The target is a type II toxin-antitoxin system RelE/ParE family toxin from Betaproteobacteria.

Target sequence: MNNLWRVQLTDRAEVDLISIKIWTTEKFGASQAAKYLEVITSALEDLMTGPEPIGSKSREEIGPNIRSLHVQRRGNKGRHLLVFKEARNQTIEVLRLLHDSMDLTRHSLESKIDQK

Starting nanobody, numbered sequentially along its chain, as is the target: QVQLQESGGGLVQAGGSLRLSCAASGRIKGIYYMGWYRQAPGKERELVATITRTGKTFYADSVRGRFTIARDNAKNTVYLQMNSLNPEDTAVYYCNAYIRGVSRGDASEYWGQGTQVTVSS

Co-folded model of the target and the binder:
């Protein structure tokens, strides 16, 4: 990569990440939670290549310039989507980490809270 | 080359208090959450408390009301005030944090080496 992008979590995305970690720890133990956090971190690293990494999808139904990237890649198991957008200064802003069973259009209405 | 270093562990009488500290050092661009896990002999490592960079806190049910997590963002340090300790709190306490290091734009989870807390009856 010649010119890496910054990846930043919003406050809401940080809470999402913690909630995933807490839930996974309670259900599967700390070792499995740490392994899954590595899966999520690997997907976050892929955003450093730019706003349209391989496997990402446009999510204009949620909002302008919104995209998603599923964390299940390279043989990893995972059930979450990174929801993100391009921001100024060559930055990818991760807005949410949502379970892939969620209705993105319903949660996009709730994510308008991030516009405050 | 990011490191987390715990301090403040030790031996304490039941009913007593301890304050743990964990400082993050190295080339750090920012820290998302910081927190504490613990592991008693023969048990799985379990969450104790986590705090976001803006101060939102999460606690395990077993420590809620007795432990308080706080952080000083200027010092990249998280604290765990542990009150009303009982022998069941005996464990190695591990600091953890999700840190944006010198590798541009990425964040990773880091763990400290742990500090022993022993609560005698």
């Amino acid at each position: 990569m010649n010119n890496l992008w910054r990846v930043q979590l919003t406050d809401r995305a940080e809470v999402d990440l913690i909630s995933i970690k807490i839930w996974t720890t309670e259900k599967f133990g700390a070792s499995q939670a740490a392994k899954y956090l590595e899966v999520i971190t690997s997907a976050l690293e892929d955003l450093m290549t730019g706003p349209e990494p391989i496997g990402s999808k446009s999510r204009e139904e949620i909002g302008p310039n919104i995209r998603s990237l599923h964390v299940q890649r390279r043989g990893n198991k995972g059930r979450h989507l990174l929801v993100f957008k391009e921001a100024r200064n060559q930055t990818i802003e991760v807005l949410r980490l949502l379970h892939d069973s969620m209705d993105l259009t319903r949660h996009s209405l709730e994510s308008k809270i991030d516009q405050k | 080359q990011v490191q987390l270093q715990e301090s403040g562990g030790g031996l304490v009488q039941a009913g007593g208090s301890l304050r743990l500290s964990c400082a993050a050092s190295g080339r750090i661009k920012g820290i998302y959450y910081m927190g504490w896990y613990r592991q008693a002999p023969g048990k799985e490592r379990e969450l104790v408390a986590t705090i976001t960079r803006t101060g939102k806190t999460f606690y395990a049910d077993s420590v809620r009301g007795r432990f308080t997590i706080a952080r000083d963002n200027a010092k990249n340090t998280v604290y765990l005030q542990m009150n009303s300790l009982n022998p069941e709190d005996t464990a190695v306490y591990y600091c953890n944090a999700y840190i944006r290091g010198v590798s541009r734009g990425d964040a990773s989870e880091y763990w400290g080496q742990g500090t022993q807390v022993t609560v005698s009856s």

Every structure and binding effect described here is a computed prediction, not a measurement.

We begin with R53N, and predicted affinity decreases sharply. In the starting design, Arg53 in the binder's CDR2 forms salt bridges with the target's Asp11 and Glu14 and a hydrogen bond to the backbone of its Leu9. Asparagine is shorter and uncharged, and the variant cannot be reliably placed on the target. This acidic patch seems to need arginine's reach and positive charge.

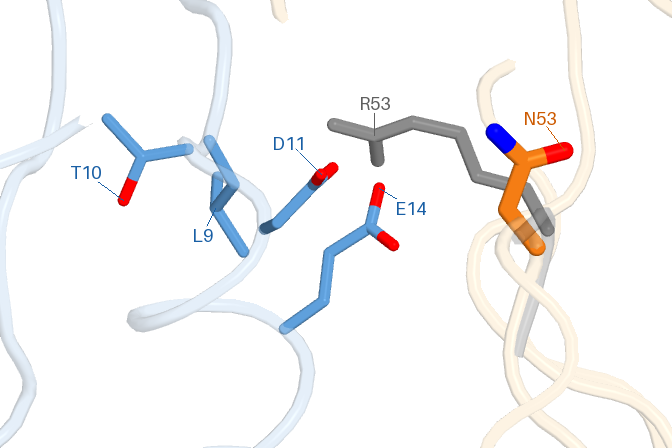
R53N beside the target's Leu9, Asp11 and Glu14, with the old side chain in gray, the new one in orange and target residues in blue. Dashes in these pictures mark polar contacts in a single prediction; only those that persist from model to model count as bonds in the text.

Next door, T54I makes computed binding go up. The binder's Thr54 only grazes the target's Asp11, whereas isoleucine rests against it, probably covering more of its surface. An unfavorable approach between the binder's Asp106 and the target's Glu45 also disappears, so the gain may not be purely local. This becomes the best design so far, and Ile54 is carried forward.

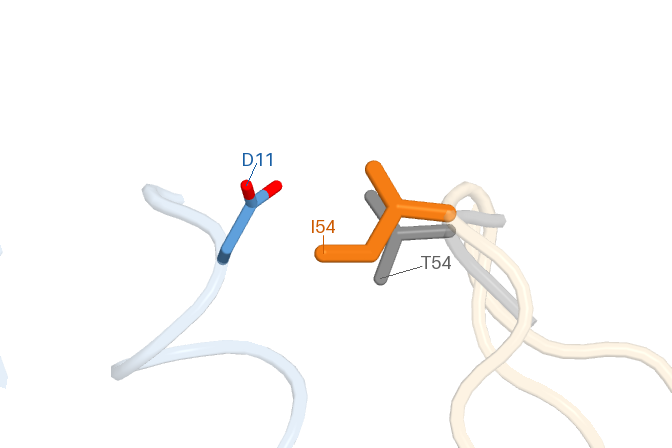
T54I next to the target's Asp11.

With I54R, predicted affinity is about the same. Arginine keeps the contact with the target's Asp11 and adds a salt bridge to it, while the binder's Arg104 pairs with the target's Glu45. Why no gain? Exposed charge pairs often do little more than repay the cost of shedding water, and the binder's Arg53 is already beside Asp11. We keep isoleucine.

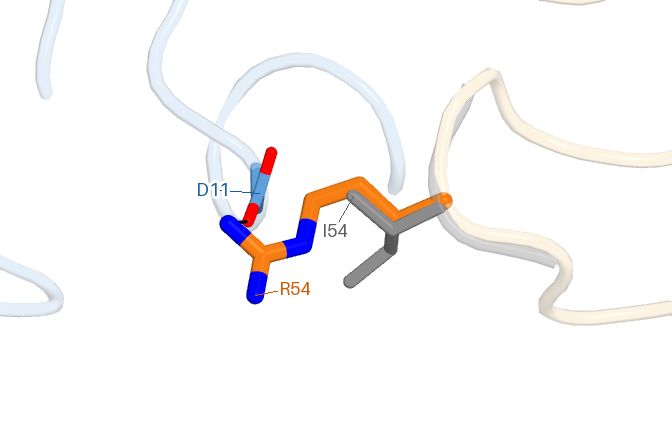
I54R with the target's Asp11.

In CDR3, R100N makes the modelled interaction weaker. The binder's Arg100 brushes the target's Val7 and Gln8, and asparagine brushes only Val7. Nearby, the binder's Gly105 gains a backbone hydrogen bond with Val7, but its Asp106 again approaches the like-charged Glu45 of the target. Such light contacts hardly explain the loss; arginine may help shape the loop.

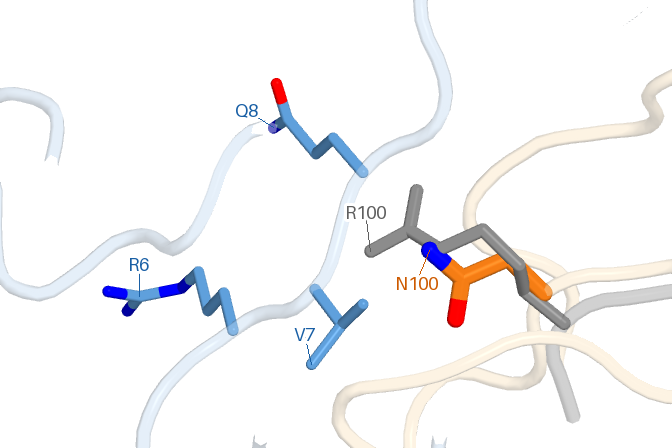
R100N alongside the target's Arg6, Val7 and Gln8.

Y98L leaves computed binding essentially unchanged. Tyr98, also in the binder's CDR3, lies against the target's Leu17 and Leu37 and hydrogen-bonds to its Thr41. Leucine loses that bond and makes only glancing contact with the target's Leu9 and Leu17. The contacts would suggest a loss, but a nonpolar side chain may be enough in these greasy surroundings. Tyrosine stays.

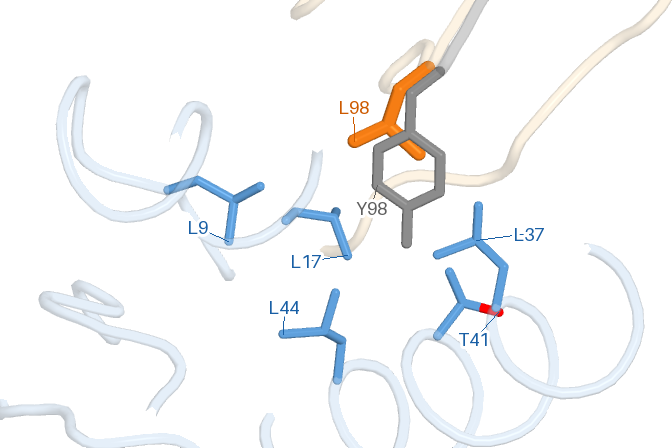
Y98L among the target's Leu9, Leu17, Leu37, Thr41 and Leu44.

R100Y scores far below the best design so far. The binder's Arg100 has only faint contact with the target's Val7 and Gln8, and the tyrosine variant gives no trustworthy complex to inspect. Both asparagine and tyrosine remove a long, flexible, charged side chain, so one of those properties may matter more than the visible contacts imply.

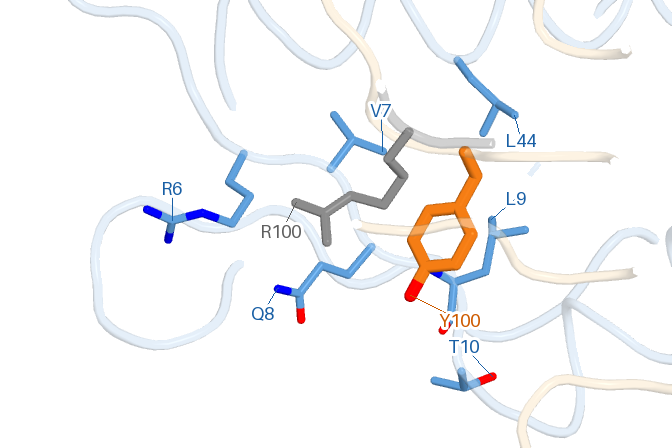
R100Y laid onto the earlier design's pose, near the target's Val7, Gln8 and Leu9.

For F58Y, in CDR2, predicted binding holds steady. Either ring at this binder position sits against the target's Ile18 and Ile22, so the hydrophobic contact is preserved and the added hydroxyl appears to contribute little. Elsewhere, the binder's Tyr37 gains a hydrogen bond to the target's Lys21, while its Asp106 moves against the target's Glu45. We retain phenylalanine.

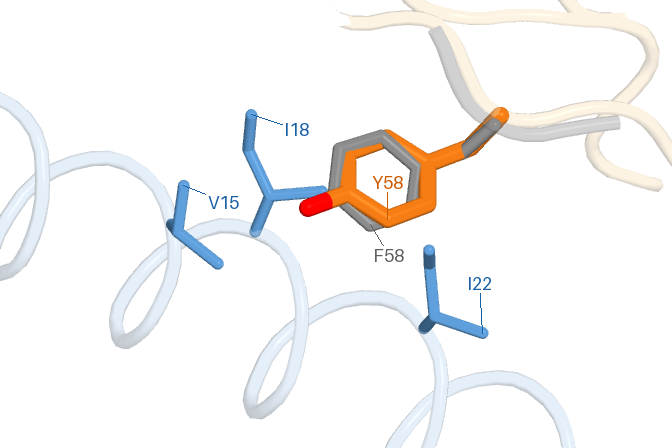
F58Y by the target's Val15, Ile18 and Ile22.

N96T makes no real difference to the modelled interaction. In the best design so far, Asn96 at the base of CDR3 only skims the target's Lys21, and threonine does likewise. The binder's Arg104 picks up a salt bridge with the target's Glu45, without evident benefit. One small polar residue seems as suitable here as the other, and asparagine remains.

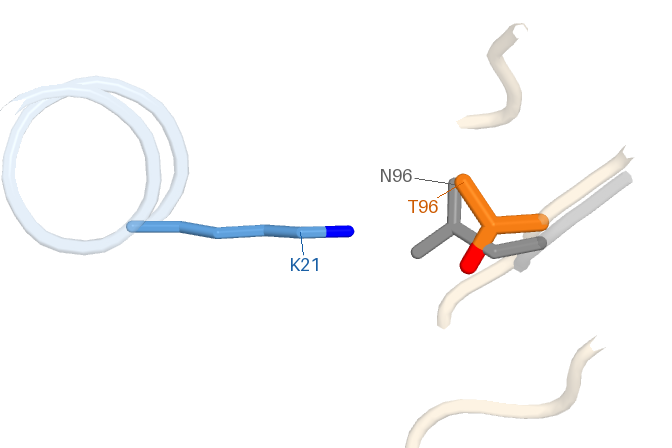
N96T near the target's Lys21.

At the same position, N96Y sends computed binding steeply down. The light touch of the binder's Asn96 on the target's Lys21 gives way to a model with no dependable binding arrangement. Since threonine is tolerated, size is the likely problem. A residue that makes little contact does not necessarily have room to grow.

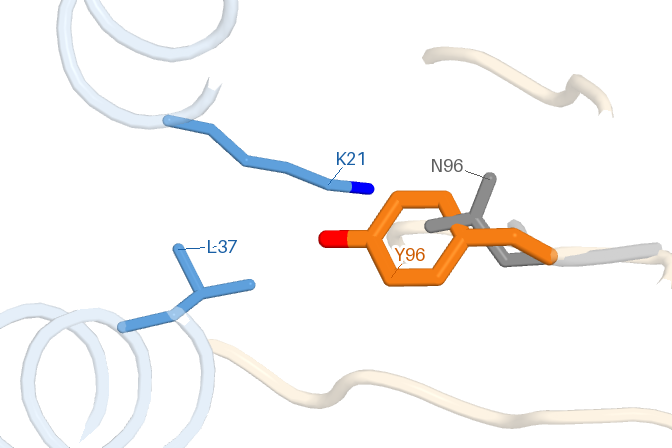
N96Y laid onto the earlier design's pose, with the target's Lys21 and Leu37.

Turning to CDR1, Y32D makes predicted binding much weaker. The binder's Tyr32 lies against the target's Leu9 and Glu14 and hydrogen-bonds to the Leu9 backbone. Aspartate gives up Leu9 and puts a negative charge beside Glu14, where repulsion is expected. The binder's Tyr33 and Thr52 also lose their hold on Glu14. New contacts from CDR3 to the target's Val7 and Glu45 apparently cannot compensate.

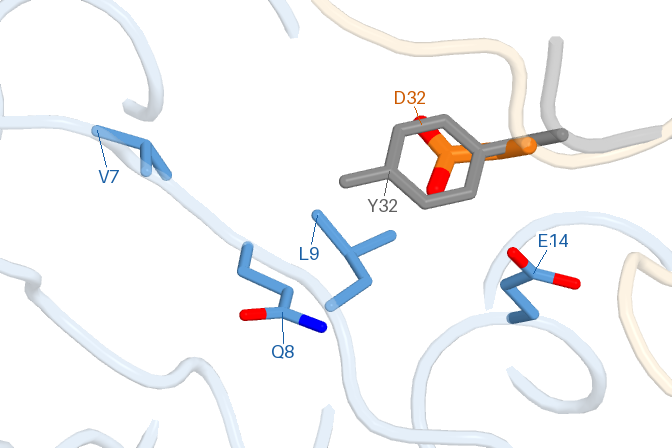
Y32D with the target's Val7, Gln8, Leu9 and Glu14.

One residue along, Y33N decreases predicted affinity greatly. The binder's Tyr33 spreads over Leu17, Ile18 and Lys21 on a target helix, while its backbone hydrogen-bonds to the target's Glu14. With asparagine, no convincing complex emerges. A small polar amide is probably a poor substitute for a broad ring over that largely nonpolar surface.

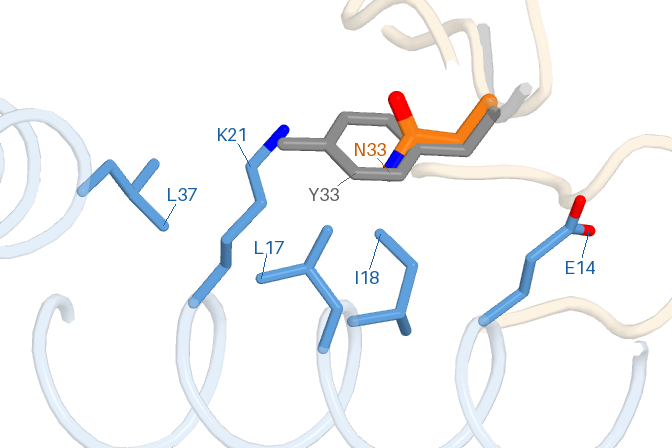
Y33N facing the target's Glu14, Leu17, Ile18 and Lys21.

S108D scores about level with the best design so far. Neither serine nor aspartate at this CDR3 position makes lasting contact with the target. The added charge is presumably harmless because it has no close target neighbor to attract or repel. The mutation is not kept.

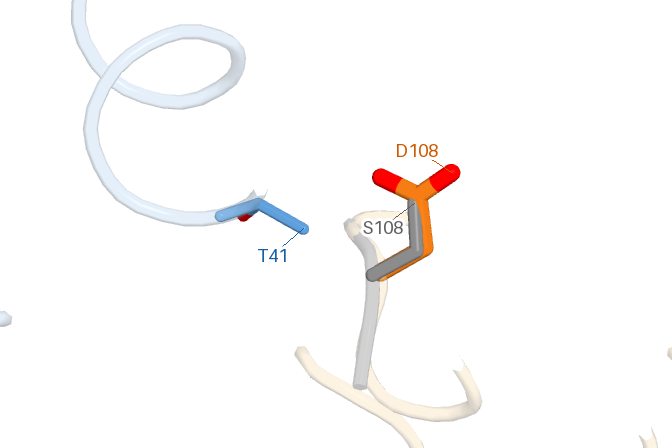
S108D and the target's Thr41.

With Y33Q, the modelled interaction gets far weaker. Glutamine reaches further than asparagine, yet this variant too lacks a reliable placement on the target. Extra length alone does not seem to replace the flat aromatic face that the binder's Tyr33 lays over the target's Leu17, Ile18 and Lys21.

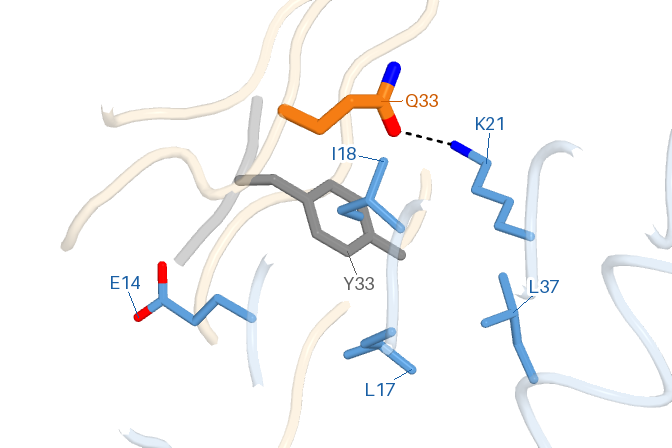
Y33Q opposite the target's Glu14, Leu17, Ile18 and Lys21.

D106L, in CDR3, leaves predicted affinity roughly where it is. The binder's Asp106 rests against the target's Val7, and leucine extends that contact to Leu44, Glu45 and Met48. New polar contacts also form with the target's Val7, Lys21 and Glu45. However, the binder's Tyr98 loses its contact with the target's Leu37 and its hydrogen bond to Thr41. Gains and losses may cancel, and we leave this mutation behind.

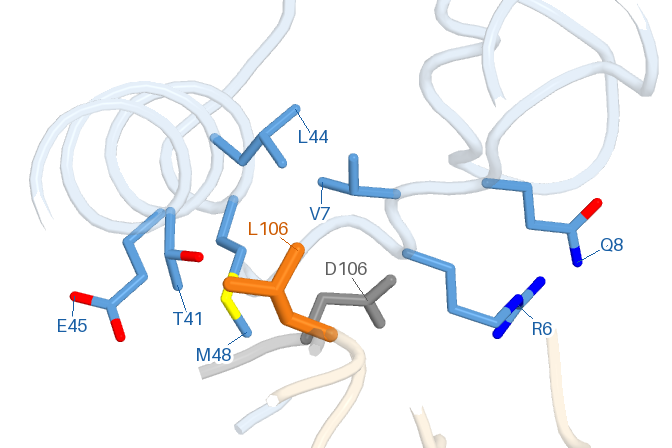
D106L amid the target's Val7, Leu44, Glu45 and Met48.

Computed binding is little changed by G105N. The binder's Gly105 just reaches the target's Met48, while asparagine settles against both Arg6 and Met48. The binder's Asp106 also comes close to the negative charge of the target's Glu45 again. The extra contact yields no net gain, so glycine stays.

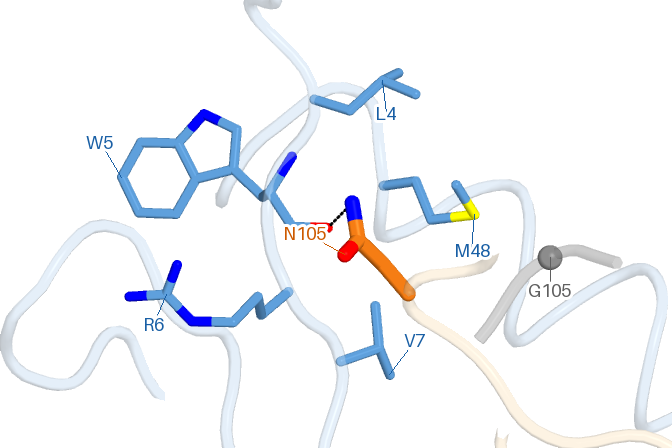
G105N near the target's Arg6 and Met48, with the old binder laid onto the new pose.

With D106M, predicted affinity increases. Where the binder's aspartate meets only the target's Val7, methionine fits against Val7, Leu9, Leu44 and Glu45, a mostly hydrophobic spot between a strand and a helix. Leucine also removes the charge but brings no gain, so shape probably matters: unbranched, flexible methionine reaches Leu9 and leaves the contacts of the binder's Tyr98 intact. The best design so far now carries Met106 together with Ile54.

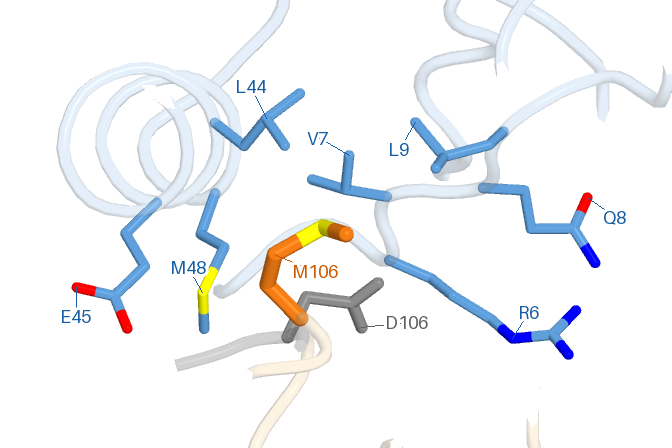
D106M among the target's Val7, Leu9, Leu44 and Glu45.

On that background, Y98D makes computed binding go down drastically. The binder's Tyr98 contacts the target's Leu17, Leu37 and Thr41, and with aspartate the model finds no credible way to dock. Leucine is tolerated here without the hydrogen bond to Thr41, so the likelier cause is the cost of placing a short, charged side chain among the target's leucines.

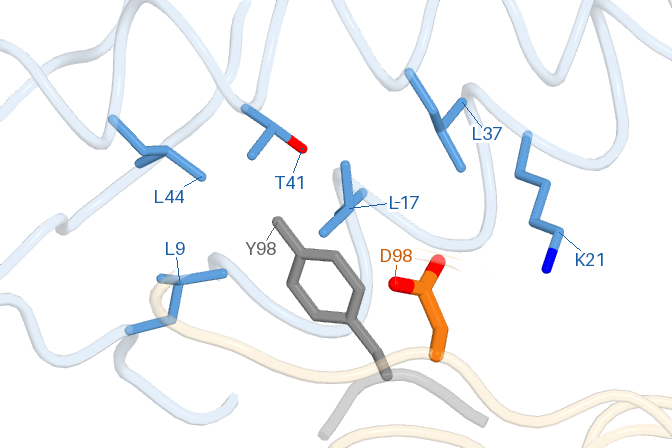
Y98D surrounded by the target's Leu17, Leu37, Thr41 and Leu44.

For Y33S, predicted binding is weaker. Serine keeps contact with the target's Ile18 but loses Leu17 and the backbone hydrogen bond to Glu14. The binder's Tyr32, Thr50 and Ile54 find new contacts on the target helix, but Tyr32 loses its hydrogen bond to the target's Leu9, and the binder's Thr52 and Arg53 lose contacts with Glu14. All three polar replacements point to the value of the ring, though the contacts do not explain why serine costs less than the amides. Tyr33 is retained.

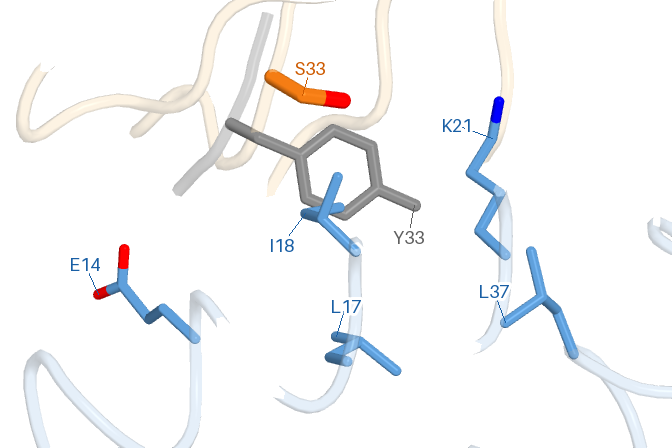
Y33S beside the target's Glu14, Leu17, Ile18 and Lys21.

The best design overall is T54I/D106M, with stronger predicted binding than the starting nanobody and a confidently modelled interface.

Its sequence is: QVQLQESGGGLVQAGGSLRLSCAASGRIKGIYYMGWYRQAPGKERELVATITRIGKTFYADSVRGRFTIARDNAKNTVYLQMNSLNPEDTAVYYCNAYIRGVSRGMASEYWGQGTQVTVSS

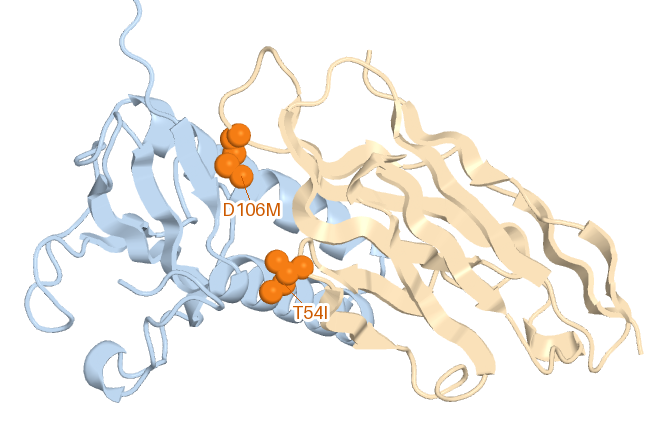
The whole final complex, with the target in pale blue, the binder in pale orange and the side chains of Ile54 and Met106 as orange spheres.

So what does this target want from a binder? At its acidic patch, Asp11 and Glu14, the predictions favor arginine at binder position 53, with isoleucine or arginine at 54. They favor tyrosine at 32, bonding to the target's Leu9 backbone, and at 33, covering its Leu17 and Ile18. Either phenylalanine or tyrosine at 58 suits the target's Ile18 and Ile22. The binder's Glu109 pairs with the target's Lys21, and its framework residues Tyr37, Arg45 and Leu47 add contacts, though none of these is tested by mutation.

In CDR3, the predictions favor tyrosine or leucine at 98, by the target's Leu17, and flexible methionine at 106, against its Val7, Leu9 and Leu44. Position 96 does best staying small, and Arg100 is worth keeping despite its sparse contacts, while 105 and 108 tolerate the changes tried. The models argue against negative charge at 32 or 98, polar substitutes for the ring at 33, bulk at 96, and replacing the arginine at 53 or 100.